Editing a minibinder against a Helicobacter DUF177 protein

The target was a DUF177 domain-containing protein from Helicobacter, possibly a single domain of it. Its site combined an exposed strand edge, a neighbouring helix and several acidic loop residues. The binder was a 74-residue minibinder. All structures and effects on binding were computed, and none was measured experimentally.

Target sequence: MRIAFRKVYSGPKEIHCELDVDSSYIDEHEKAFLSGNIERVSPKLVKFQGKLYAKLELICVKSGEPFYKVIEQDLTLYFSDGIWNIQSQTLAIESLDVIEFFDGFIDFDFVLKSEIESIRLDYNVKE

Starting binder: DVLDRLRERGIELKPFRGEDPYIFKRGDFYYLLDADDPPPIYIVRPPDDDGDDITFIRYLRPEKFDGLVERILQ

Modelled complex:
Amino acid sequence: MRIAFRKVYSGPKEIHCELDVDSSYIDEHEKAFLSGNIERVSPKLVKFQGKLYAKLELICVKSGEPFYKVIEQDLTLYFSDGIWNIQSQTLAIESLDVIEFFDGFIDFDFVLKSEIESIRLDYNVKE
Amino acid sequence: DVLDRLRERGIELKPFRGEDPYIFKRGDFYYLLDADDPPPIYIVRPPDDDGDDITFIRYLRPEKFDGLVERILQ
């Protein structure tokens, strides 16, 4: 699912994105989804505010063994239409929460994939 | 030091566009590394094949680097 930056206005717009998540230890597809609102906050910047839901197979860093974890978390992200680190904005935004796109579209499928990858790279410990 | 840890694990690092930062592929993602200490790490969506048209950049928090190294163990 993609949304053009030029089509995002200052009022909130609902979005919902799903994708299948592979699992080595369950013979069924799990789903992850990203659900919330987007709105323009400046000429180049769009804010997402919502939730991430996923059931993930993670690797315990202490034992090396796989385990399941249900992820349900609030999520705030910013999407930049091009390079963000060139600032003329009055907003104080942590750069780690900014995702830059360079083709004029916000690709929510890839946003969701990258969130899952980021969680897989955490210091995950069973329990 | 960080780049050496990846090389010791058998990861081939190559300059992005012939310069820094360095890039490697893992699964559906490309990882872009700067040579700073600690290195900033980005998830990127590569172009097809030979292109250099990056369409997506996302910065990872530095604490995720150890997780990346551990998951590259084979």

In the starting model, the binder's fourth strand paired with the target's strand, T55 and I57 making backbone hydrogen bonds to target F102 and E100. Between them, binder F56 lay among target I99, F101, F110, V111 and S114. Binder F29, Y31 and I43 faced the target helix around E117, while L68 and R71 met it at L121. Binder R45, R58, R61 and K64 formed salt bridges with the target's acidic residues. Each mutant was made from, and compared with, the best design so far, called the template.

1. P62T came out ahead in the prediction. The proline, in the binder loop after the fourth strand, had made no lasting contact, whereas the threonine hydrogen-bonded to target D122. Binder L60 and R61 also gained contacts with target S118, and I43 with S114, although binder K64 gave up its bonds to S118 and D122. Both the new hydroxyl and the release of proline's backbone constraint may have helped the loop settle. This mutant became the template.

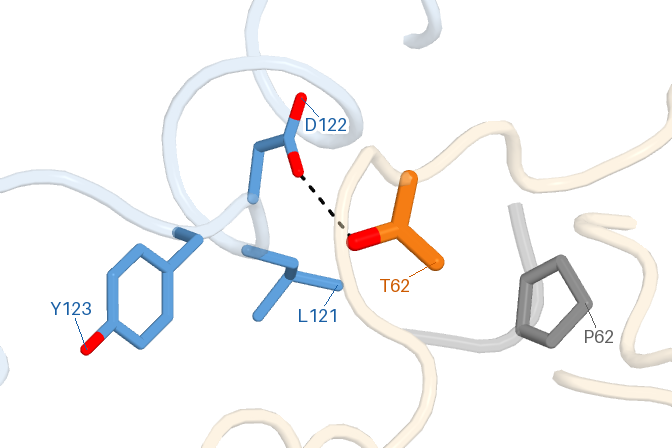
P62T near target L121, D122 and Y123, with the old binder laid onto the new pose, the old side chain in gray, the new one in orange and target residues in blue. The close-ups each come from a single predicted structure, whose polar contacts are dashed; only those that persist from model to model count as bonds in the text.

2. F56V/R71Y was strongly disfavored by the calculation. F56 had occupied the hydrophobic patch formed by target I99, F101 and F110, and in the template R71, on the binder's second helix, hydrogen-bonded to the backbone of target L121 and D122. The mutant could not be placed reliably on the target. Valine probably left the patch underfilled, and tyrosine would be a poor copy of arginine's hydrogen-bonding group, but either edit could have caused the loss.

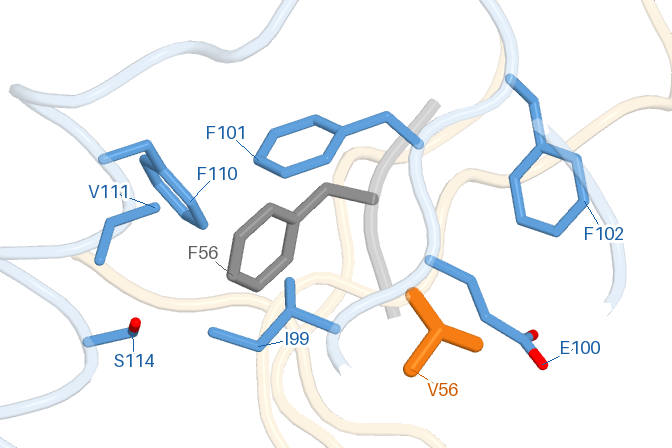
F56V, with the mutant laid onto the earlier design's pose, among target I99, F101, F110, V111 and S114.

3. P40R/K64R was predicted to improve binding. In the binder's third strand, P40 had made no steady contact and R40 just grazed target L96. In the loop, K64 had rested against target Y123, which R64 only brushed. Binder I43 gained target F110, but L60 left target L121, and the hydrogen bonds from R61 to S118 and T62 to D122 disappeared. These contacts did not readily explain the gain, though extra positive charge may have suited the acidic site. Both edits were carried forward.

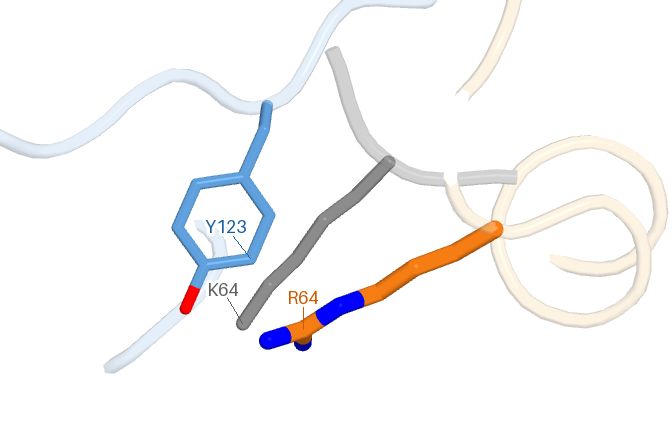
K64R beside target Y123.

4. R61M/R71E fell far behind the template in the prediction. Loop residue R61 had formed a salt bridge with target D97, and R71 had bonded to the backbone of target L121 and D122. Neither replacement held a contact, and binder I43 lost target F110. Methionine offered no charge, while glutamate could not donate hydrogen bonds to backbone carbonyls and may have been repelled by D122. The separate costs remained unknown.

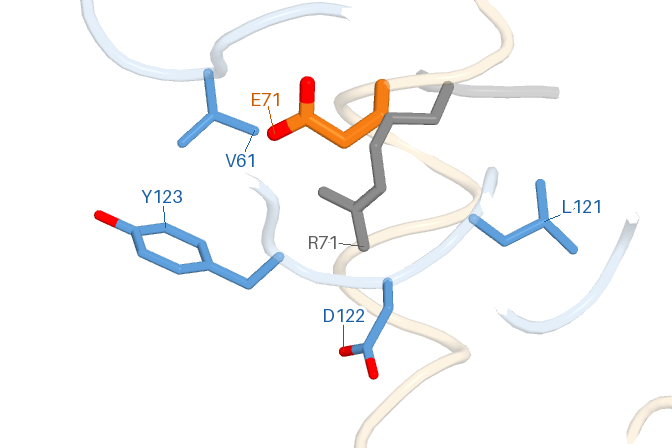
R71E with target V61, L121, D122 and Y123.

5. By the model, Y31R/L60I was much less likely to bind. Y31, on the binder's second strand, had hydrogen-bonded to target E117, and loop residue L60 had leaned on target S118. No dependable arrangement emerged for the mutant, so its contacts could not be read. Arginine might seem a natural partner for E117, but its reach and shape differ from tyrosine's. The branching of isoleucine close to the backbone could equally have disturbed the loop.

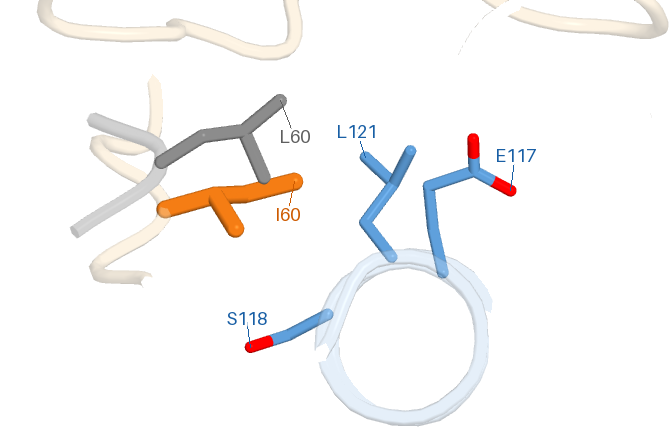
L60I near target E117, S118 and L121.

6. R45N was predicted to be very harmful. From the binder's third strand, R45 had formed salt bridges with target D103 and D107 while lying against F110. Asparagine kept none of this, presumably because it was both too short and uncharged. As a lone edit, it gave direct evidence that the modelled interface depended on this arginine.

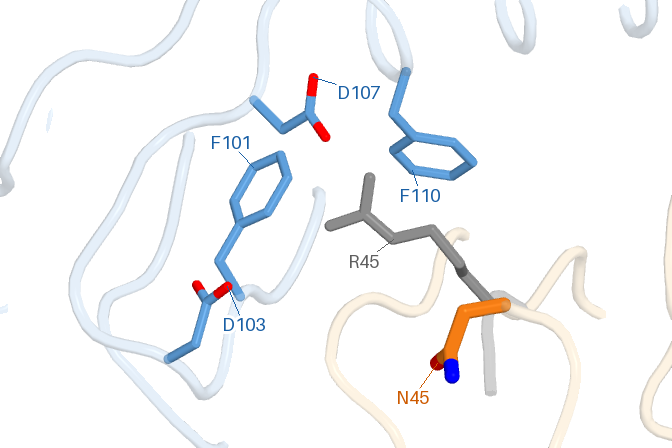
R45N with target F101, D103, D107 and F110.

7. The calculation also strongly disfavored I72T. The isoleucine, on the binder's second helix, had made a hydrophobic contact with target L121 that the smaller, polar threonine did not maintain. Packing of binder I43 against target F110 and of R58 against S114 went too. New salt bridges, from binder R26 to target E117 and from R64 to D122, did not make up the difference. Nonpolar bulk here seemed to matter, for covering L121 or perhaps for seating the binder's own helix.

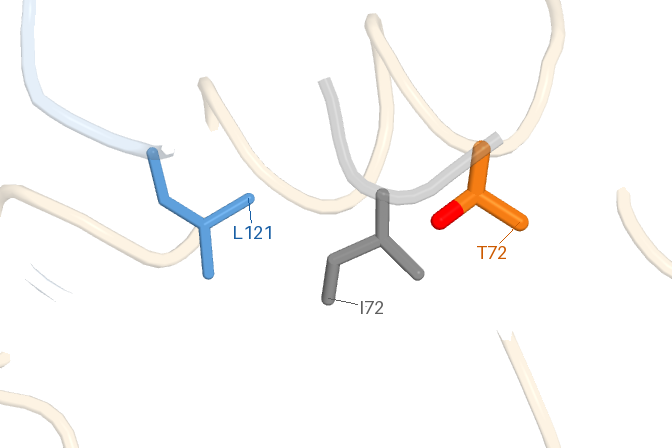
I72T beside target L121.

8. Y42K/I57F was predicted to impair binding severely. Y42, on the third strand, had lightly touched target L96, and lysine lost that contact. F57 preserved the backbone bond to target E100 and the packing with F102, and added packing with E100. Binder Y59 and R61 found new contacts, including a salt bridge from R61 to target E115, but I43 lost target F110 and L68 lost L121. Those hydrophobic losses may have outweighed the gains, though neither edit could be singled out.

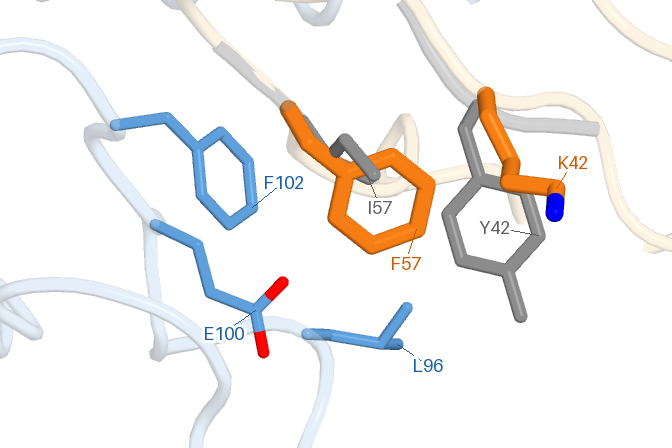
I57F and Y42K with target L96, E100 and F102.

9. R58H/R71H came out far behind in the prediction. R58, on the fourth strand, had lain along target I99, hydrogen-bonded to S114 and formed a salt bridge with E115, while R71 had held the target backbone at L121 and D122. The model found no trustworthy placement for the mutant. Histidine is shorter than arginine and mostly neutral, so it plausibly fell short at one or both positions.

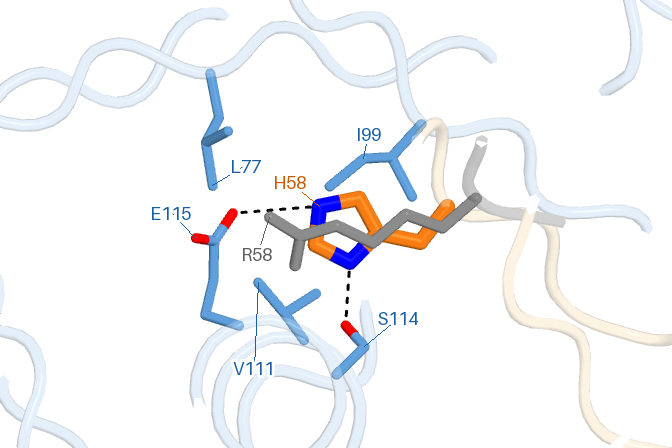
R58H among target L77, I99, V111, S114 and E115.

10. Y31T/R45N was much less likely to bind than the template, by the model. T31 lost the hydrogen bond to target E117, and N45 touched target F110 but lacked the salt bridges to D103 and D107. Binder R26 picked up target E117 and L121, and binder Q74 met target I59, while binder I43 and L68 lost their contacts with F110 and L121. Since R45N alone had been very damaging, the result said little about threonine at position 31.

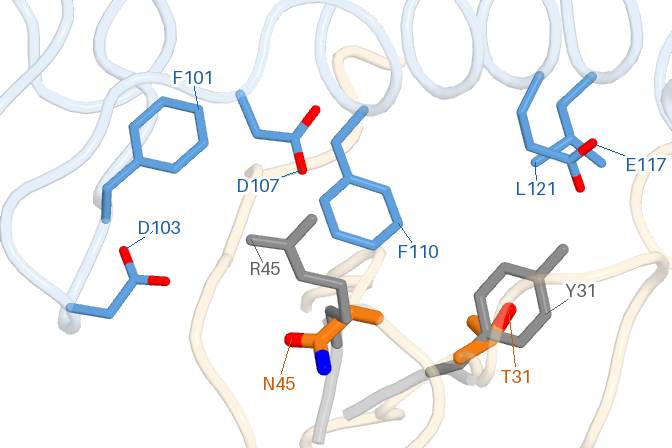
R45N and Y31T with target D103, D107, F110, E117 and L121.

11. R40D/I43W was disfavored by the calculation. Aspartate removed the faint contact of R40 with target L96 and reversed its charge. On the same strand, I43 had touched target F110, S114 and E117, whereas tryptophan left F110 and extended to S118 and L121. Despite new contacts from binder D28 and Q74, R45 lost its salt bridge to target D107, F56 lost S114 and L60 lost S118. The large ring may have crowded its neighbours, although the added negative charge could also have contributed.

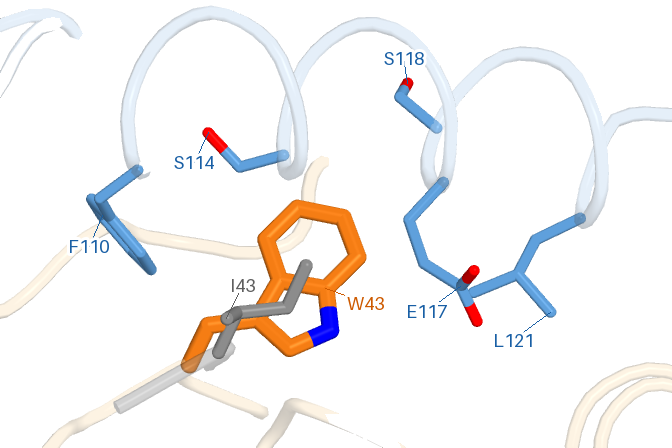
I43W with target F110, S114, E117, S118 and L121.

12. The prediction put Y31F/Y59E behind the template. Without its hydroxyl, residue 31 could no longer hydrogen-bond to target E117 and rested against L121 instead. On the fourth strand, Y59 had covered target L96, whereas glutamate found no stable partner. The missing hydrogen bond was one plausible cause, and the exchange of an aromatic ring for a carboxylate near an acidic surface was another.

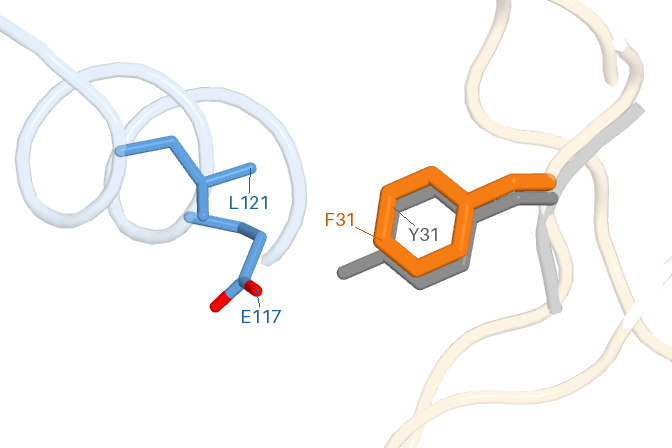
Y31F with target E117 and L121.

13. F56I/R58M was predicted to be highly harmful. These fourth-strand residues had together covered target I99, with F56 reaching F101 and F110 and R58 bonding to S114 and E115. The mutant's position on the target was too uncertain to assign contacts. Isoleucine lacked the broad aromatic face, and methionine lacked the charge and hydrogen-bond donors, which suggested that hydrophobicity alone was not enough for this pair.

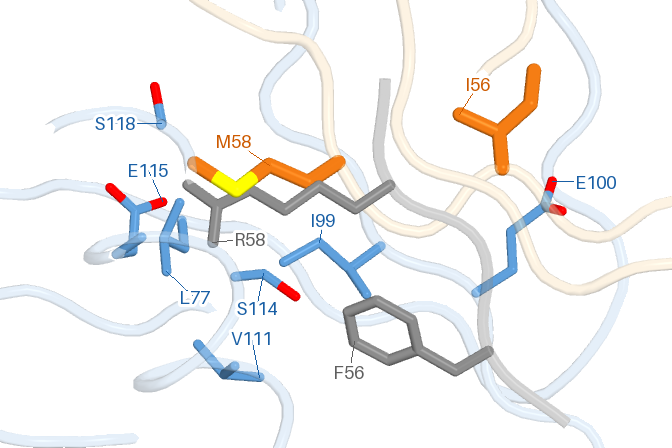
R58M and F56I with target I99, V111, S114, E115 and S118.

14. I54F was predicted to impair binding. In the loop before the fourth strand, isoleucine and phenylalanine alike only skimmed target F102, and no other contact changed. The interface therefore offered no explanation, although the ring may have fitted the binder's own loop less well.

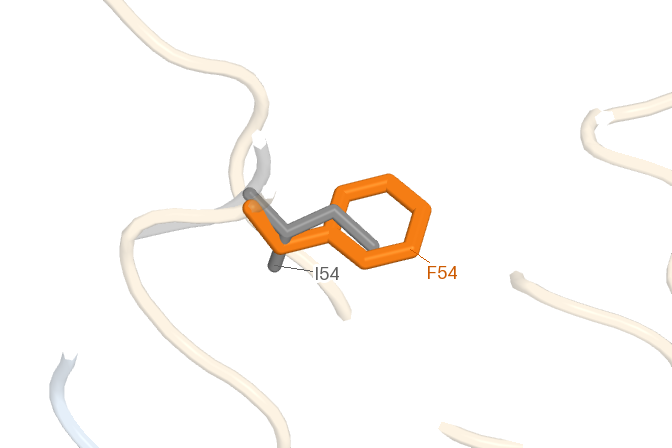
I54F, with no target residue close enough to be drawn.

15. R40W/R45K was heavily disfavored by the calculation. Tryptophan made fuller contact with target L96 than R40 had, and binder L60 regained target L121. K45 retained target D107 and F110 but lost the salt bridge to D103. Arginine's broad guanidinium group may have spanned the aspartates in a way that lysine's amine could not. That reading agreed with R45N, but a cost from the tryptophan could not be excluded.

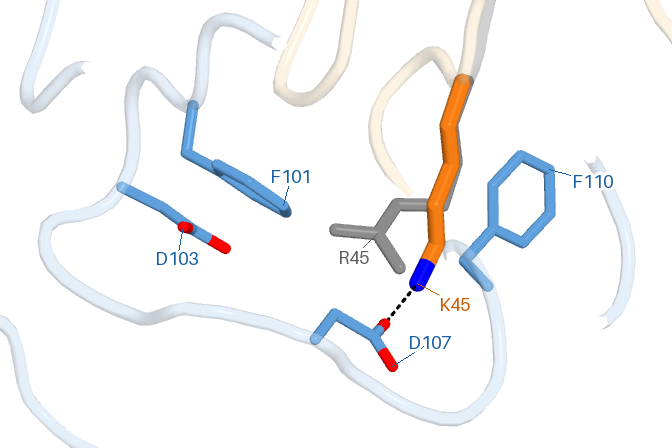
R45K with target F101, D103, D107 and F110.

16. I57L/G67D was favored by the calculation. Leucine kept the backbone bond to target E100 and the contact with F102, and also settled against E100. Position 67, on the second helix, made no steady target contact before or after. Leucine may have fitted the strand edge better, or replacing glycine may have steadied the helix. The same added contact had appeared in Y42K/I57F, so it was no guarantee of a gain. Both edits entered the template.

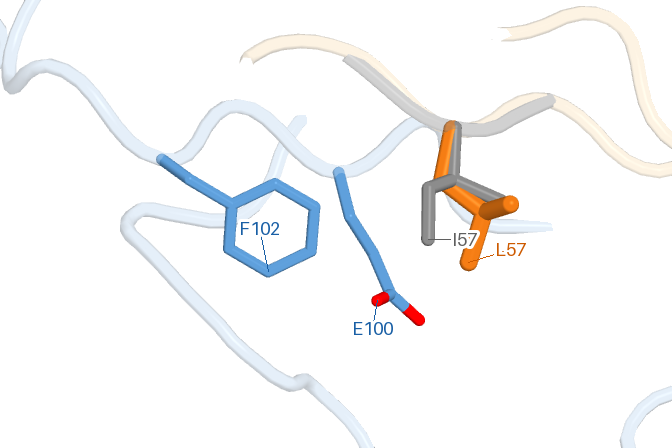
I57L with target E100 and F102.

17. T55S/Y59P came out behind in the prediction. Serine maintained the backbone bond to target F102 but lost threonine's contact with D103. Y59 had no persistent contact in this template, and proline gained one with target L96. Meanwhile binder R45 lost its salt bridge to D103, and L57 slipped off F102. Both replacements are poorer strand formers than the originals, so either may have loosened the fourth strand.

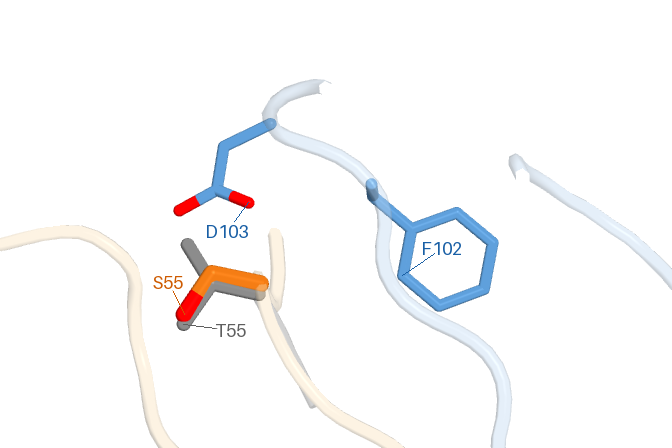
T55S with target F102 and D103.

The best design was mutant 16, which carried P40R/I57L/P62T/K64R/G67D relative to the start. It came out far ahead of the starting binder in the prediction, and its interface was modelled with confidence.

Final binder: DVLDRLRERGIELKPFRGEDPYIFKRGDFYYLLDADDPPRIYIVRPPDDDGDDITFLRYLRTERFDDLVERILQ

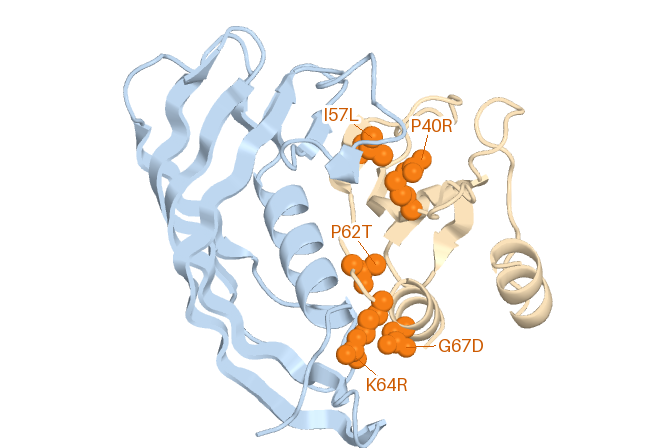
The whole final complex, with the target in pale blue, the binder in pale orange and the side chains that differ from the start as orange spheres.

For this target, the predictions favored a binder that paired its fourth strand with target E100 and F102, through T55 and L57, and laid the aromatic F56 against target I99, F101 and F110. Around that centre they favored long, positively charged hydrogen-bond donors: R45 for target D103 and D107, R58 for S114 and E115, R61 for D97, and R71 for the backbone of L121 and D122. Along the target helix, the preferred binder offered the ring of F29, the moderate bulk of I43, the hydroxyl of Y31 for target E117, and the aliphatic L68 and I72 for target L121. The evidence was cleanest for R45 and I72, which were edited alone, while the others were changed only in pairs or left untested.

The calculations argued against shortening or neutralizing those arginines, shrinking F56, making position 72 polar, or weakening the paired strand. Mutants with new aromatic bulk at binder positions 40, 43, 54 or 57 also fell behind, even when they added contacts. The predicted gains came from keeping the central interactions intact while replacing prolines and a glycine at the margins, alongside conservative exchanges at positions 57 and 64.